# Reading a minibinder interface on a DUF4351 protein

A lone tyrosine sits among leucines and charged side chains on the helical surface of our target, a DUF4351 domain-containing protein from Nostocaceae. The sequence shown may be just one domain of that protein.

Target: MEFVTSWQEEGAEAERRKVISGLLKLRFGNLDAELEAIIPQLMQLSREEYLGLLLQADREELLSRFQR

The starting minibinder, 88 residues long: SLEEAARELRELLENSPAVPRYLKELARELAADAERIRREGGSEEAIRELRSLIENLGRIVKRFLEENKVPPEERRKIIERIERILAQ

The predicted pose of the binder on its target:
């Protein structure tokens, strides 16, 4: 029986957003507008990029990689 | 060993109600990566990077516990355990 629905996918996406937001706050203090603007792109990272960027990359590296 | 440190950190965080779910999820990811490297092998650089990520997660958890209203004795016990895991 298949019970996976769009609300479960939305729940997983909301959870990932919380992970990213929480980490950015812990690492850099508060979330300013520049960091908030890159969150959607951070949510789409591959598994290998995700952990390295979220746990180790500094603010300048994140912004330079994902800001236009 | 790397996979033992990652597994022990994941188990500690999973068993700690004070730790938020998003940090537990990161620990699960790192433990899965460490187990995959144990099973399949990895370059020296991949192993070094994964160790650094595990250590950074430990520091992030410590910072969370210090900045939030976790009971002081519980905070101290979790932090001491993290330090032992990372020191091996």
């Amino acid at each position: 029986m298949e019970f996976v629905t769009s609300w479960q996918e939305e729940g997983a996406e909301a959870e990932r957003r919380k992970v990213i937001s929480g980490l950015l706050k812990l690492r850099f203090g508060n979330l300013d507008a520049e960091l908030e603007a890159i969150i959607p792109q951070l949510m789409q990272l591959s598994r290998e990029e995700y952990l390295g960027l979220l746990l180790q990359a500094d603010r300048e590296e994140l912004l330079s990689r994902f800001q236009r | 060993s790397l996979e033992e440190a990652a597994r022990e950190l994941r188990e500690l965080l999973e068993n700690s109600p004070a730790v938020p779910r998003y940090l537990k999820e990161l620990a699960r990811e790192l433990a899965a990566d460490a187990e995959r490297i144990r099973r399949e092998g990895g370059s020296e650089e991949a192993i070094r990077e994964l160790r650094s990520l595990i250590e950074n997660l430990g520091r992030i958890v410590k910072r969370f516990l210090e900045e939030n209203k976790v009971p002081p004795e519980e905070r101290r016990k979790i932090i001491e355990r993290i330090e032992r895991i990372l020191a091996q």

Every structure and binding outcome here comes from prediction, and nothing has been measured. A script chooses the mutations, and each variant is made from and compared with the baseline, meaning the best design so far. Mutations always refer to the binder. They arrive in groups, so any explanation that singles one out is an inference.

## Binder helices 2 and 3

For the Y22→R + L53→F variant, the predicted strength of binding shrinks. Helix 2 trades a ring for a positive charge, and helix 3 gains a bulkier hydrophobic group. Neither this variant nor the starting design can be placed reliably on the target, so there are no contacts to explain the difference.

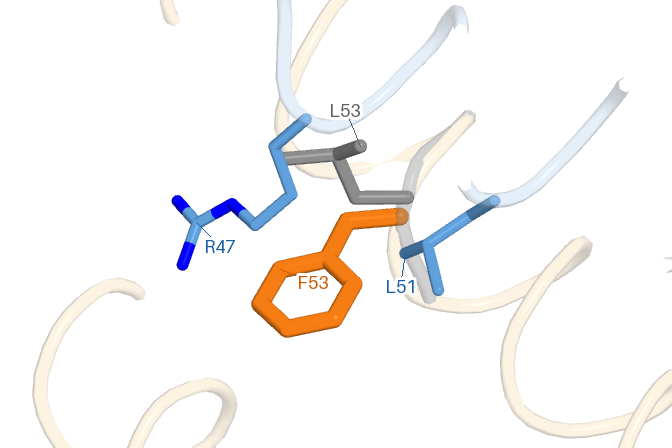
L53→F near target R47 and L51, with the designs superimposed, the old side chain gray, the new one orange and target residues blue. Dashes in these pictures mark polar contacts in a single prediction; some don't hold up in repeat predictions, and the text doesn't count them.

R21→G + Y22→H + I60→W is predicted to weaken binding. Glycine tends to loosen a helix and tryptophan needs considerable room, but the binder's placement is again too uncertain to tell whether either matters.

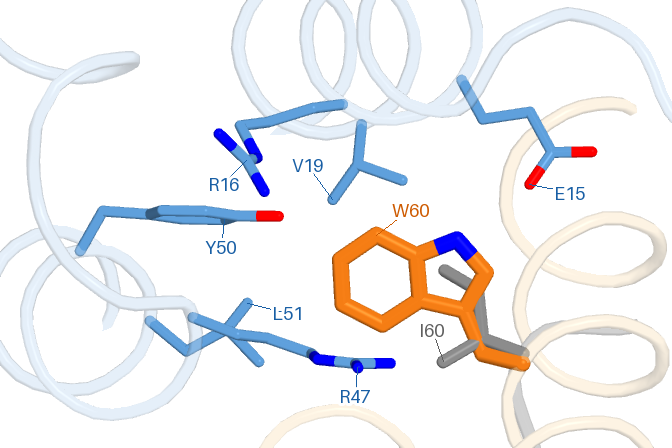
I60→W in superimposed designs, with target E15, V19, R47, Y50 and L51.

Relative to the baseline, R21→K + L26→T + N56→Y is expected to bind worse. Threonine offers less hydrophobic surface than leucine and is less comfortable in a helix, though no dependable complex supports that explanation. The starting design remains the baseline.

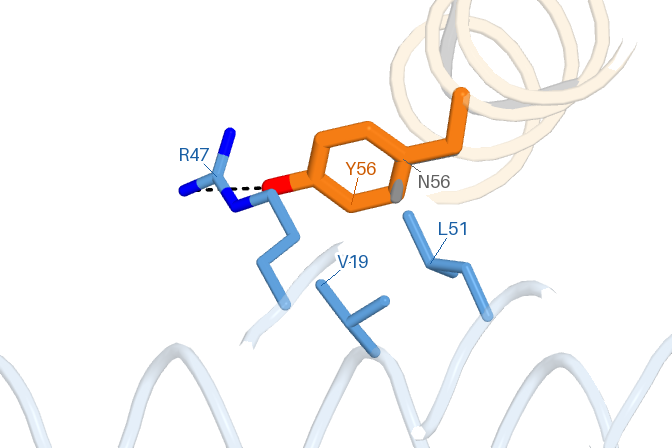
N56→Y in superimposed designs, with target V19, R47 and L51.

With Y22→F + D33→E + R63→K applied, modelled binding is enhanced, and a well-defined complex appears where there was none. Binder F22 rests against target V19 and G22, a nonpolar spot where glycine leaves room for a ring and where losing the tyrosine hydroxyl may help. Binder E33, one carbon longer than aspartate, forms a salt bridge with target R47 and lies against target L51, although it also comes near the like charge of target E48. Binder K63 leans on target L26. All three mutations enter the baseline.

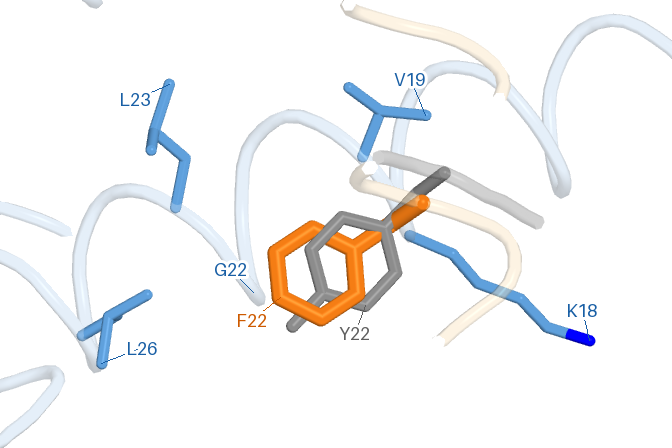
Y22→F beside target K18, V19, G22, L23 and L26.

## The target's leucines and their neighbors

For the E25→G + E33→K + E49→A variant, computed binding strength falls, and the complex is no longer well defined. In the baseline, binder E25 touches target V19, binder E33 pairs with target R47, and binder E49 only grazes target G52 and Q56. Lysine at 33 would face a positive arginine, a plausible source of repulsion, while glycine at 25 removes a contacting side chain.

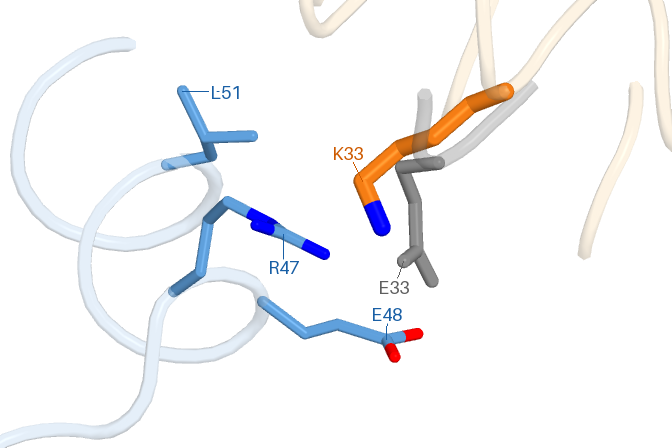
E33→K beside target R47, E48 and L51.

E33→Y + L53→V + K63→V greatly weakens predicted binding and leaves no reliable placement. Tyrosine cannot supply the charge that pairs with target R47. The short valines may also fail to reach the surfaces their predecessors cover: target L51, L55 and Q56 for binder L53, and target L26 for binder K63.

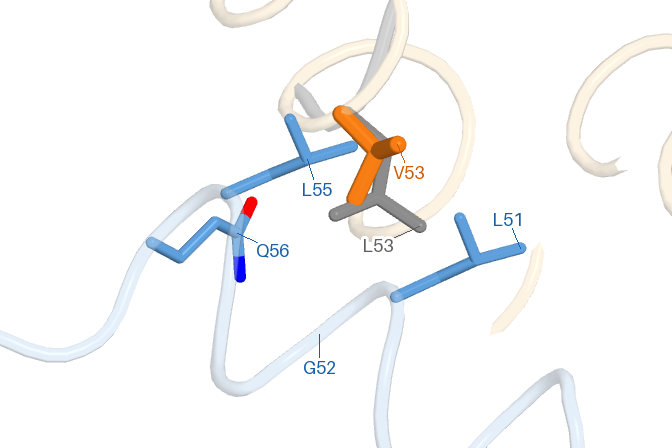
L53→V in superimposed designs, with target L51, G52, L55 and Q56.

Compared with the baseline, F22→E + L30→I + E49→R is predicted to bind worse, and its position on the target is uncertain. Binder L30 only brushes target L51, and binder E49 is similarly peripheral. Suspicion therefore falls on position 22, where a carboxylate replaces the ring covering target V19 and G22. Burying a charge without a partner is generally costly.

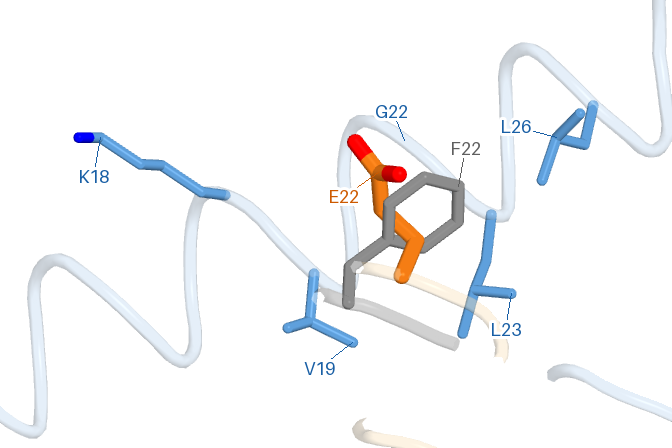
F22→E beside target K18, V19, G22, L23 and L26.

With F22→L + E25→V + I60→M applied, computed binding is reduced, and no trustworthy complex emerges. Baseline I60 nestles among target L23, L26, R27 and L55, while binder positions 22 and 25 both meet target V19. All the replacements are hydrophobic, which suggests that shape matters here as well as oiliness. The baseline still carries only Y22→F + D33→E + R63→K.

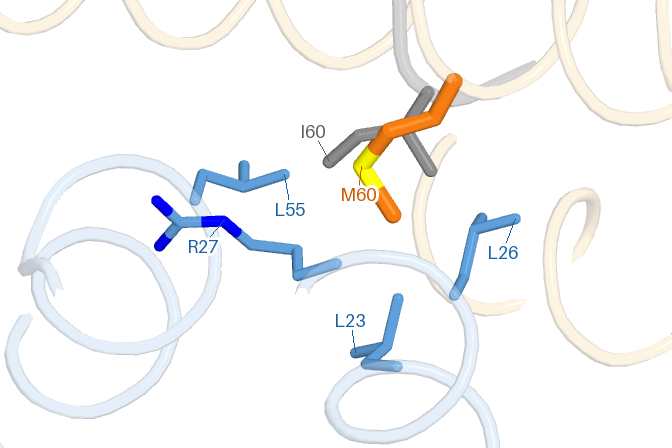
I60→M among target L23, L26, R27 and L55.

For the A32→E + L53→S + I60→F variant, predicted binding strength grows substantially. Binder A32 hardly reaches target R47, whereas E32 forms a salt bridge with it. Binder S53 gives up leucine's contact with target L51, stays against target L55 and hydrogen-bonds to target Q56, suiting a boundary between nonpolar and polar surface. Binder F60 lays its broad ring against target L23, R27 and L55, without isoleucine's contact to target L26.

Nearby, binder L30 now meets target L55, and binder E49 gains a backbone hydrogen bond with target Q56 while approaching the negative target E48. The gain could come from charge pairing, a better fit along helix 3, or both. This variant becomes the baseline.

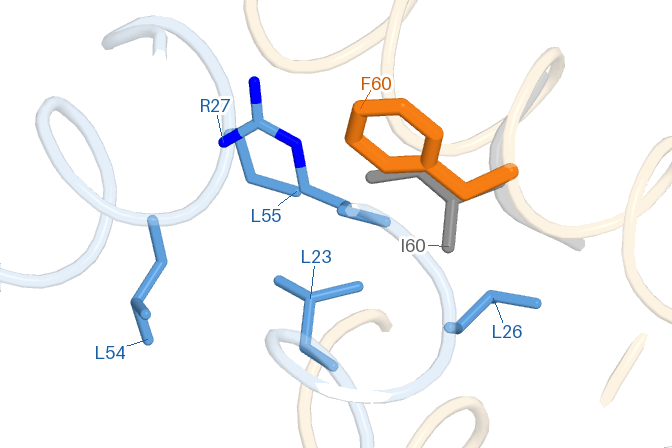
I60→F among target L23, L26, R27, L54 and L55.

## Along binder helix 2

E29→D + E32→R + E33→F sharply weakens modelled binding, and the binder has no clear placement. Baseline E29 hydrogen-bonds to the target's tyrosine, Y50, and lies against it and target L51, while binder E32 and E33 both pair with target R47. Removing those partners and setting another arginine opposite R47 is a likely cause. The effect of shortening residue 29 cannot be separated from it.

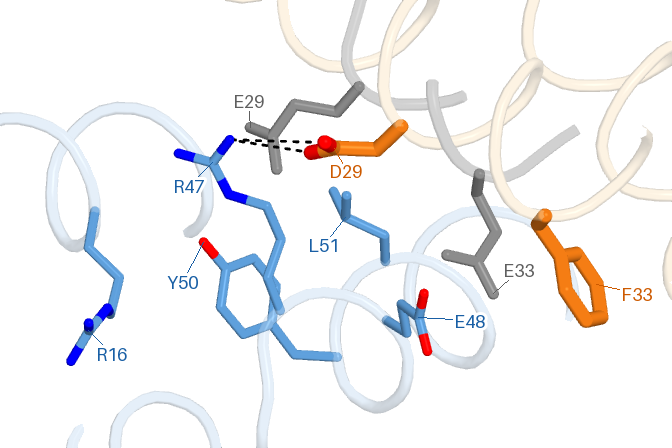
E29→D + E33→F with target R16, R47, E48, Y50 and L51.

Relative to the baseline, E25→V + K62→E is expected to bind better. Binder E25 touches target V19 but sits close to the like-charged target E15. Valine keeps the nonpolar contact and removes the repulsion. Binder residue 62 makes no lasting target contact in either form, so V25 is the likelier contributor, although an indirect effect of E62 is possible. The earlier loss with V25 may reflect its companions, L22 and M60. Both V25 and E62 are carried forward.

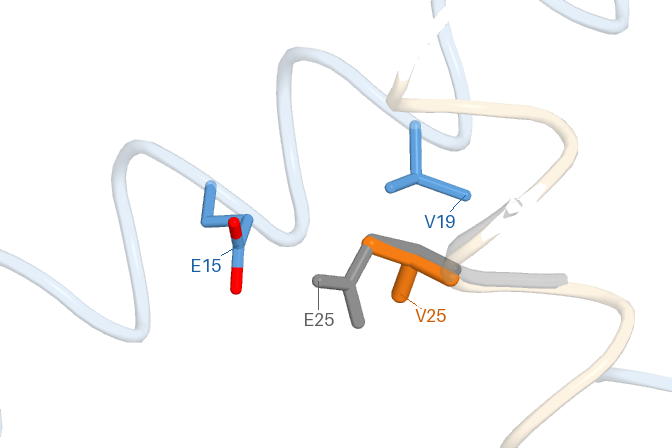
E25→V beside target E15 and V19.

With F22→D + L57→P + F64→Q applied, predicted binding is greatly reduced, and the complex becomes ill defined. In this baseline, binder F22 spans target V19, G22, L23 and L26, binder L57 meets target L55, and binder F64 meets target L26. Polar replacements for the rings would strip away hydrophobic cover, and proline may also distort helix 3.

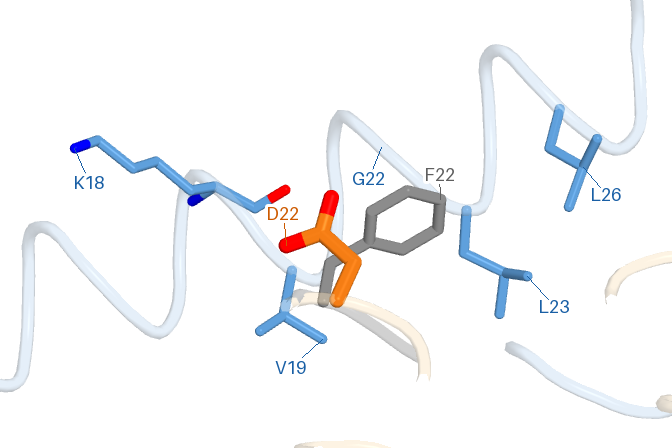
F22→D in superimposed designs, with target K18, V19, G22, L23 and L26.

For the V25→G + E33→K + K63→R variant, computed binding strength drops steeply, with no dependable arrangement to inspect. Glycine cannot replace valine against target V19, and lysine again reverses the charge facing target R47. Whether binder R63 would keep lysine's contact with target L26 here is unknown. The baseline stands.

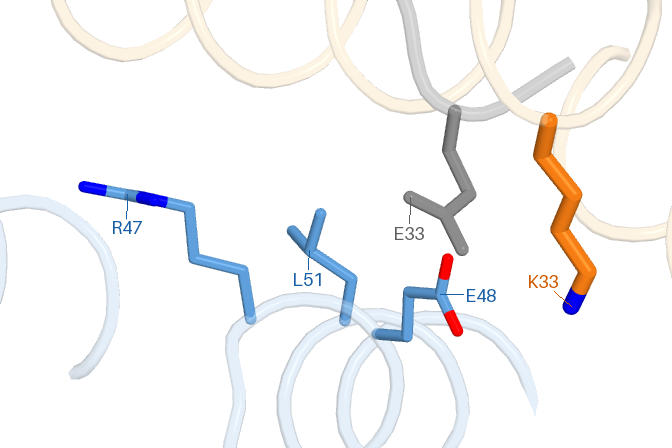
E33→K with target R47, E48 and L51.

## Around target L23, L26 and R27

F22→W + L23→P + F60→I is predicted to weaken binding greatly, although the modelled complex remains interpretable. Binder W22 reaches the same target residues as F22. Binder P23 loses leucine's contact with target L26 and may disturb helix 2, while binder I60 keeps target L23 and R27 but trades target L55 for L26.

Binder E29 also stops resting against target Y50 and meets target R47. Other new contacts, including a hydrogen bond from binder K63 to the backbone of target L26, evidently do not compensate. With these companions, tryptophan's own effect remains open.

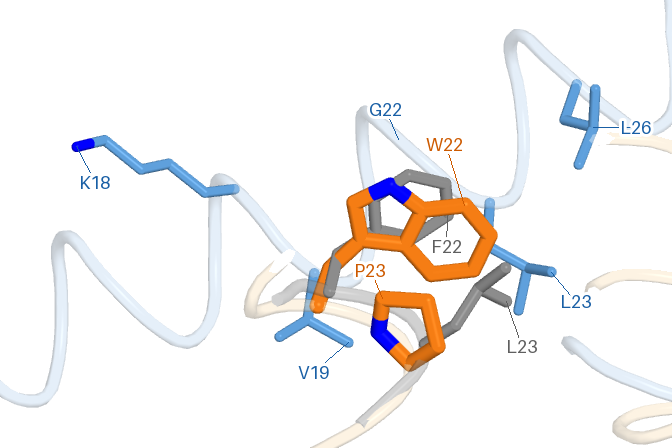
F22→W + L23→P beside target K18, V19, G22, L23 and L26.

Against the baseline, E33→K + F60→M + K63→R is expected to bind far worse. Binder K33 loses the salt bridge to target R47 and merely skims target Q56. Binder M60 touches target L23, L26 and R27 but misses L55, and binder R63 stays against target L26, adding a hydrogen bond to its backbone.

The whole binder shifts. Its E29 takes up a salt bridge with target R47, but its R21 separates from target E15, its F22 from target G22, and its V25 from target V19. Local gains seem to come at the cost of the fit along helix 2.

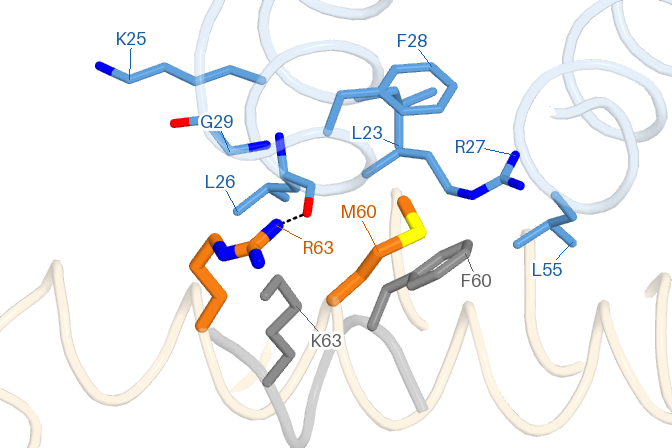
F60→M + K63→R with target L23, K25, L26, R27, F28 and L55.

With E45→A + E49→R + F60→D applied, modelled binding is reduced. Binder residue 45 has no stable target contact before or after. Binder R49 turns repulsion from target E48 into a salt bridge, and binder D60 forms one with target R27. However, both residue 60 and L30 of the binder lose touch with target L55. The new charge pairs probably cannot repay the loss of hydrophobic contact and the cost of putting aspartate beside target L23. The baseline keeps F60 and is otherwise unchanged too.

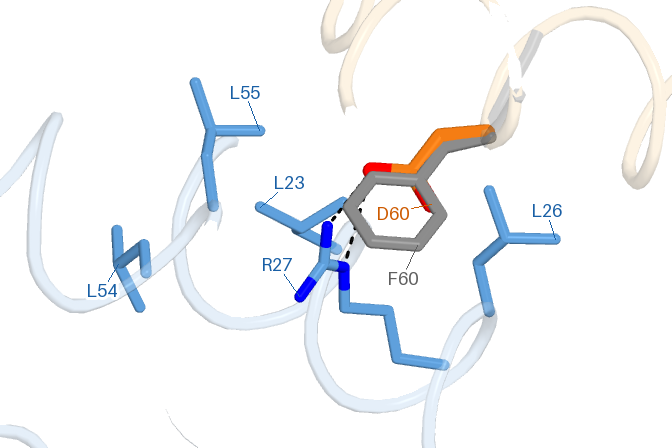
F60→D among target L23, L26, R27, L54 and L55.

## Around target R47 and Y50

For the E29→D + A46→Y + S52→R variant, predicted binding strength grows. Binder D29 gives up glutamate's contact with target L51 but keeps the hydrogen bond to target Y50, and it adds a salt bridge and a backbone hydrogen bond with target R47. Unlike the earlier D29 variant, this one retains binder E32 and E33, which may explain the different result.

Binder Y46 lies against target E48, which alanine scarcely reaches, whereas binder R52 loses serine's hydrogen bond to target Q56. Elsewhere, binder L26 meets target Y50, binder L30 meets target L51, and binder S53 hydrogen-bonds to that leucine's backbone, although binder L57 leaves target L55. All three mutations are kept, without each necessarily helping.

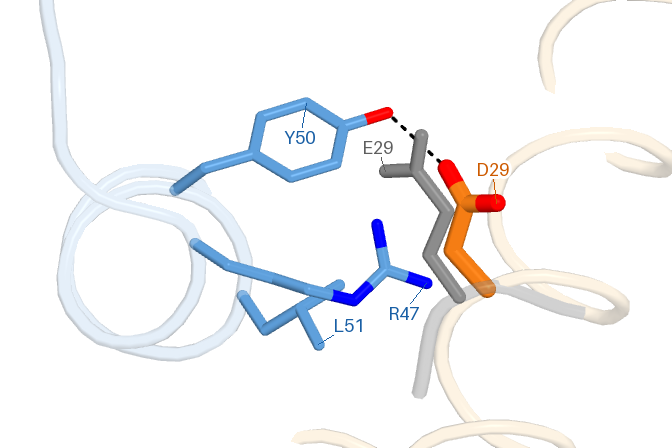
E29→D beside target R47, Y50 and L51.

## The whole interface

The E29→D + A46→Y + S52→R variant is the best design overall, with a confidently modelled interface and far better predicted binding than the start.

Final design: SLEEAARELRELLENSPAVPRFLKVLARDLAEEAERIRREGGSEEYIRELRRSIENLGRFVEKFLEENKVPPEERRKIIERIERILAQ

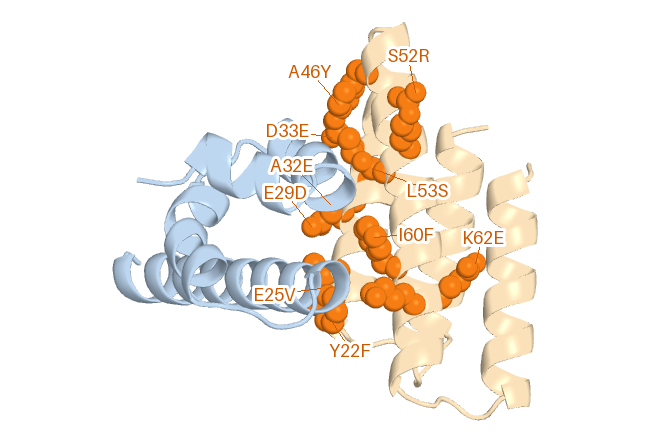
The final complex, with the target pale blue, the binder pale orange and side chains that differ from the start as orange spheres.

The predictions favor a hydrophobic center built around binder phenylalanines: F22 over target V19, G22, L23 and L26, and F60 against target L23, R27 and L55. Binder L23, V25, L26, L30, K63 and F64 fill in around them. Toward target Q56, the favored design turns polar, with a small hydrogen-bonding serine at binder position 53 and binder N56 reaching the backbone of target L55.

They also favor matched charges at the edges. Binder D29, E32 and E33 surround target R47, with D29 also holding target Y50, while binder R21 and R28 pair with target E15 beside an uncharged position 25.

Because no mutation is tested alone, the things to avoid are patterns shared by groups of changes. The predictions disfavor positive charge facing target R47, loss of the acid at binder position 33, charged or non-aromatic replacements for binder F22 and F60, and glycine or proline in the contacting helices. They favor keeping target L55 covered, even when uncovering it comes with a new salt bridge.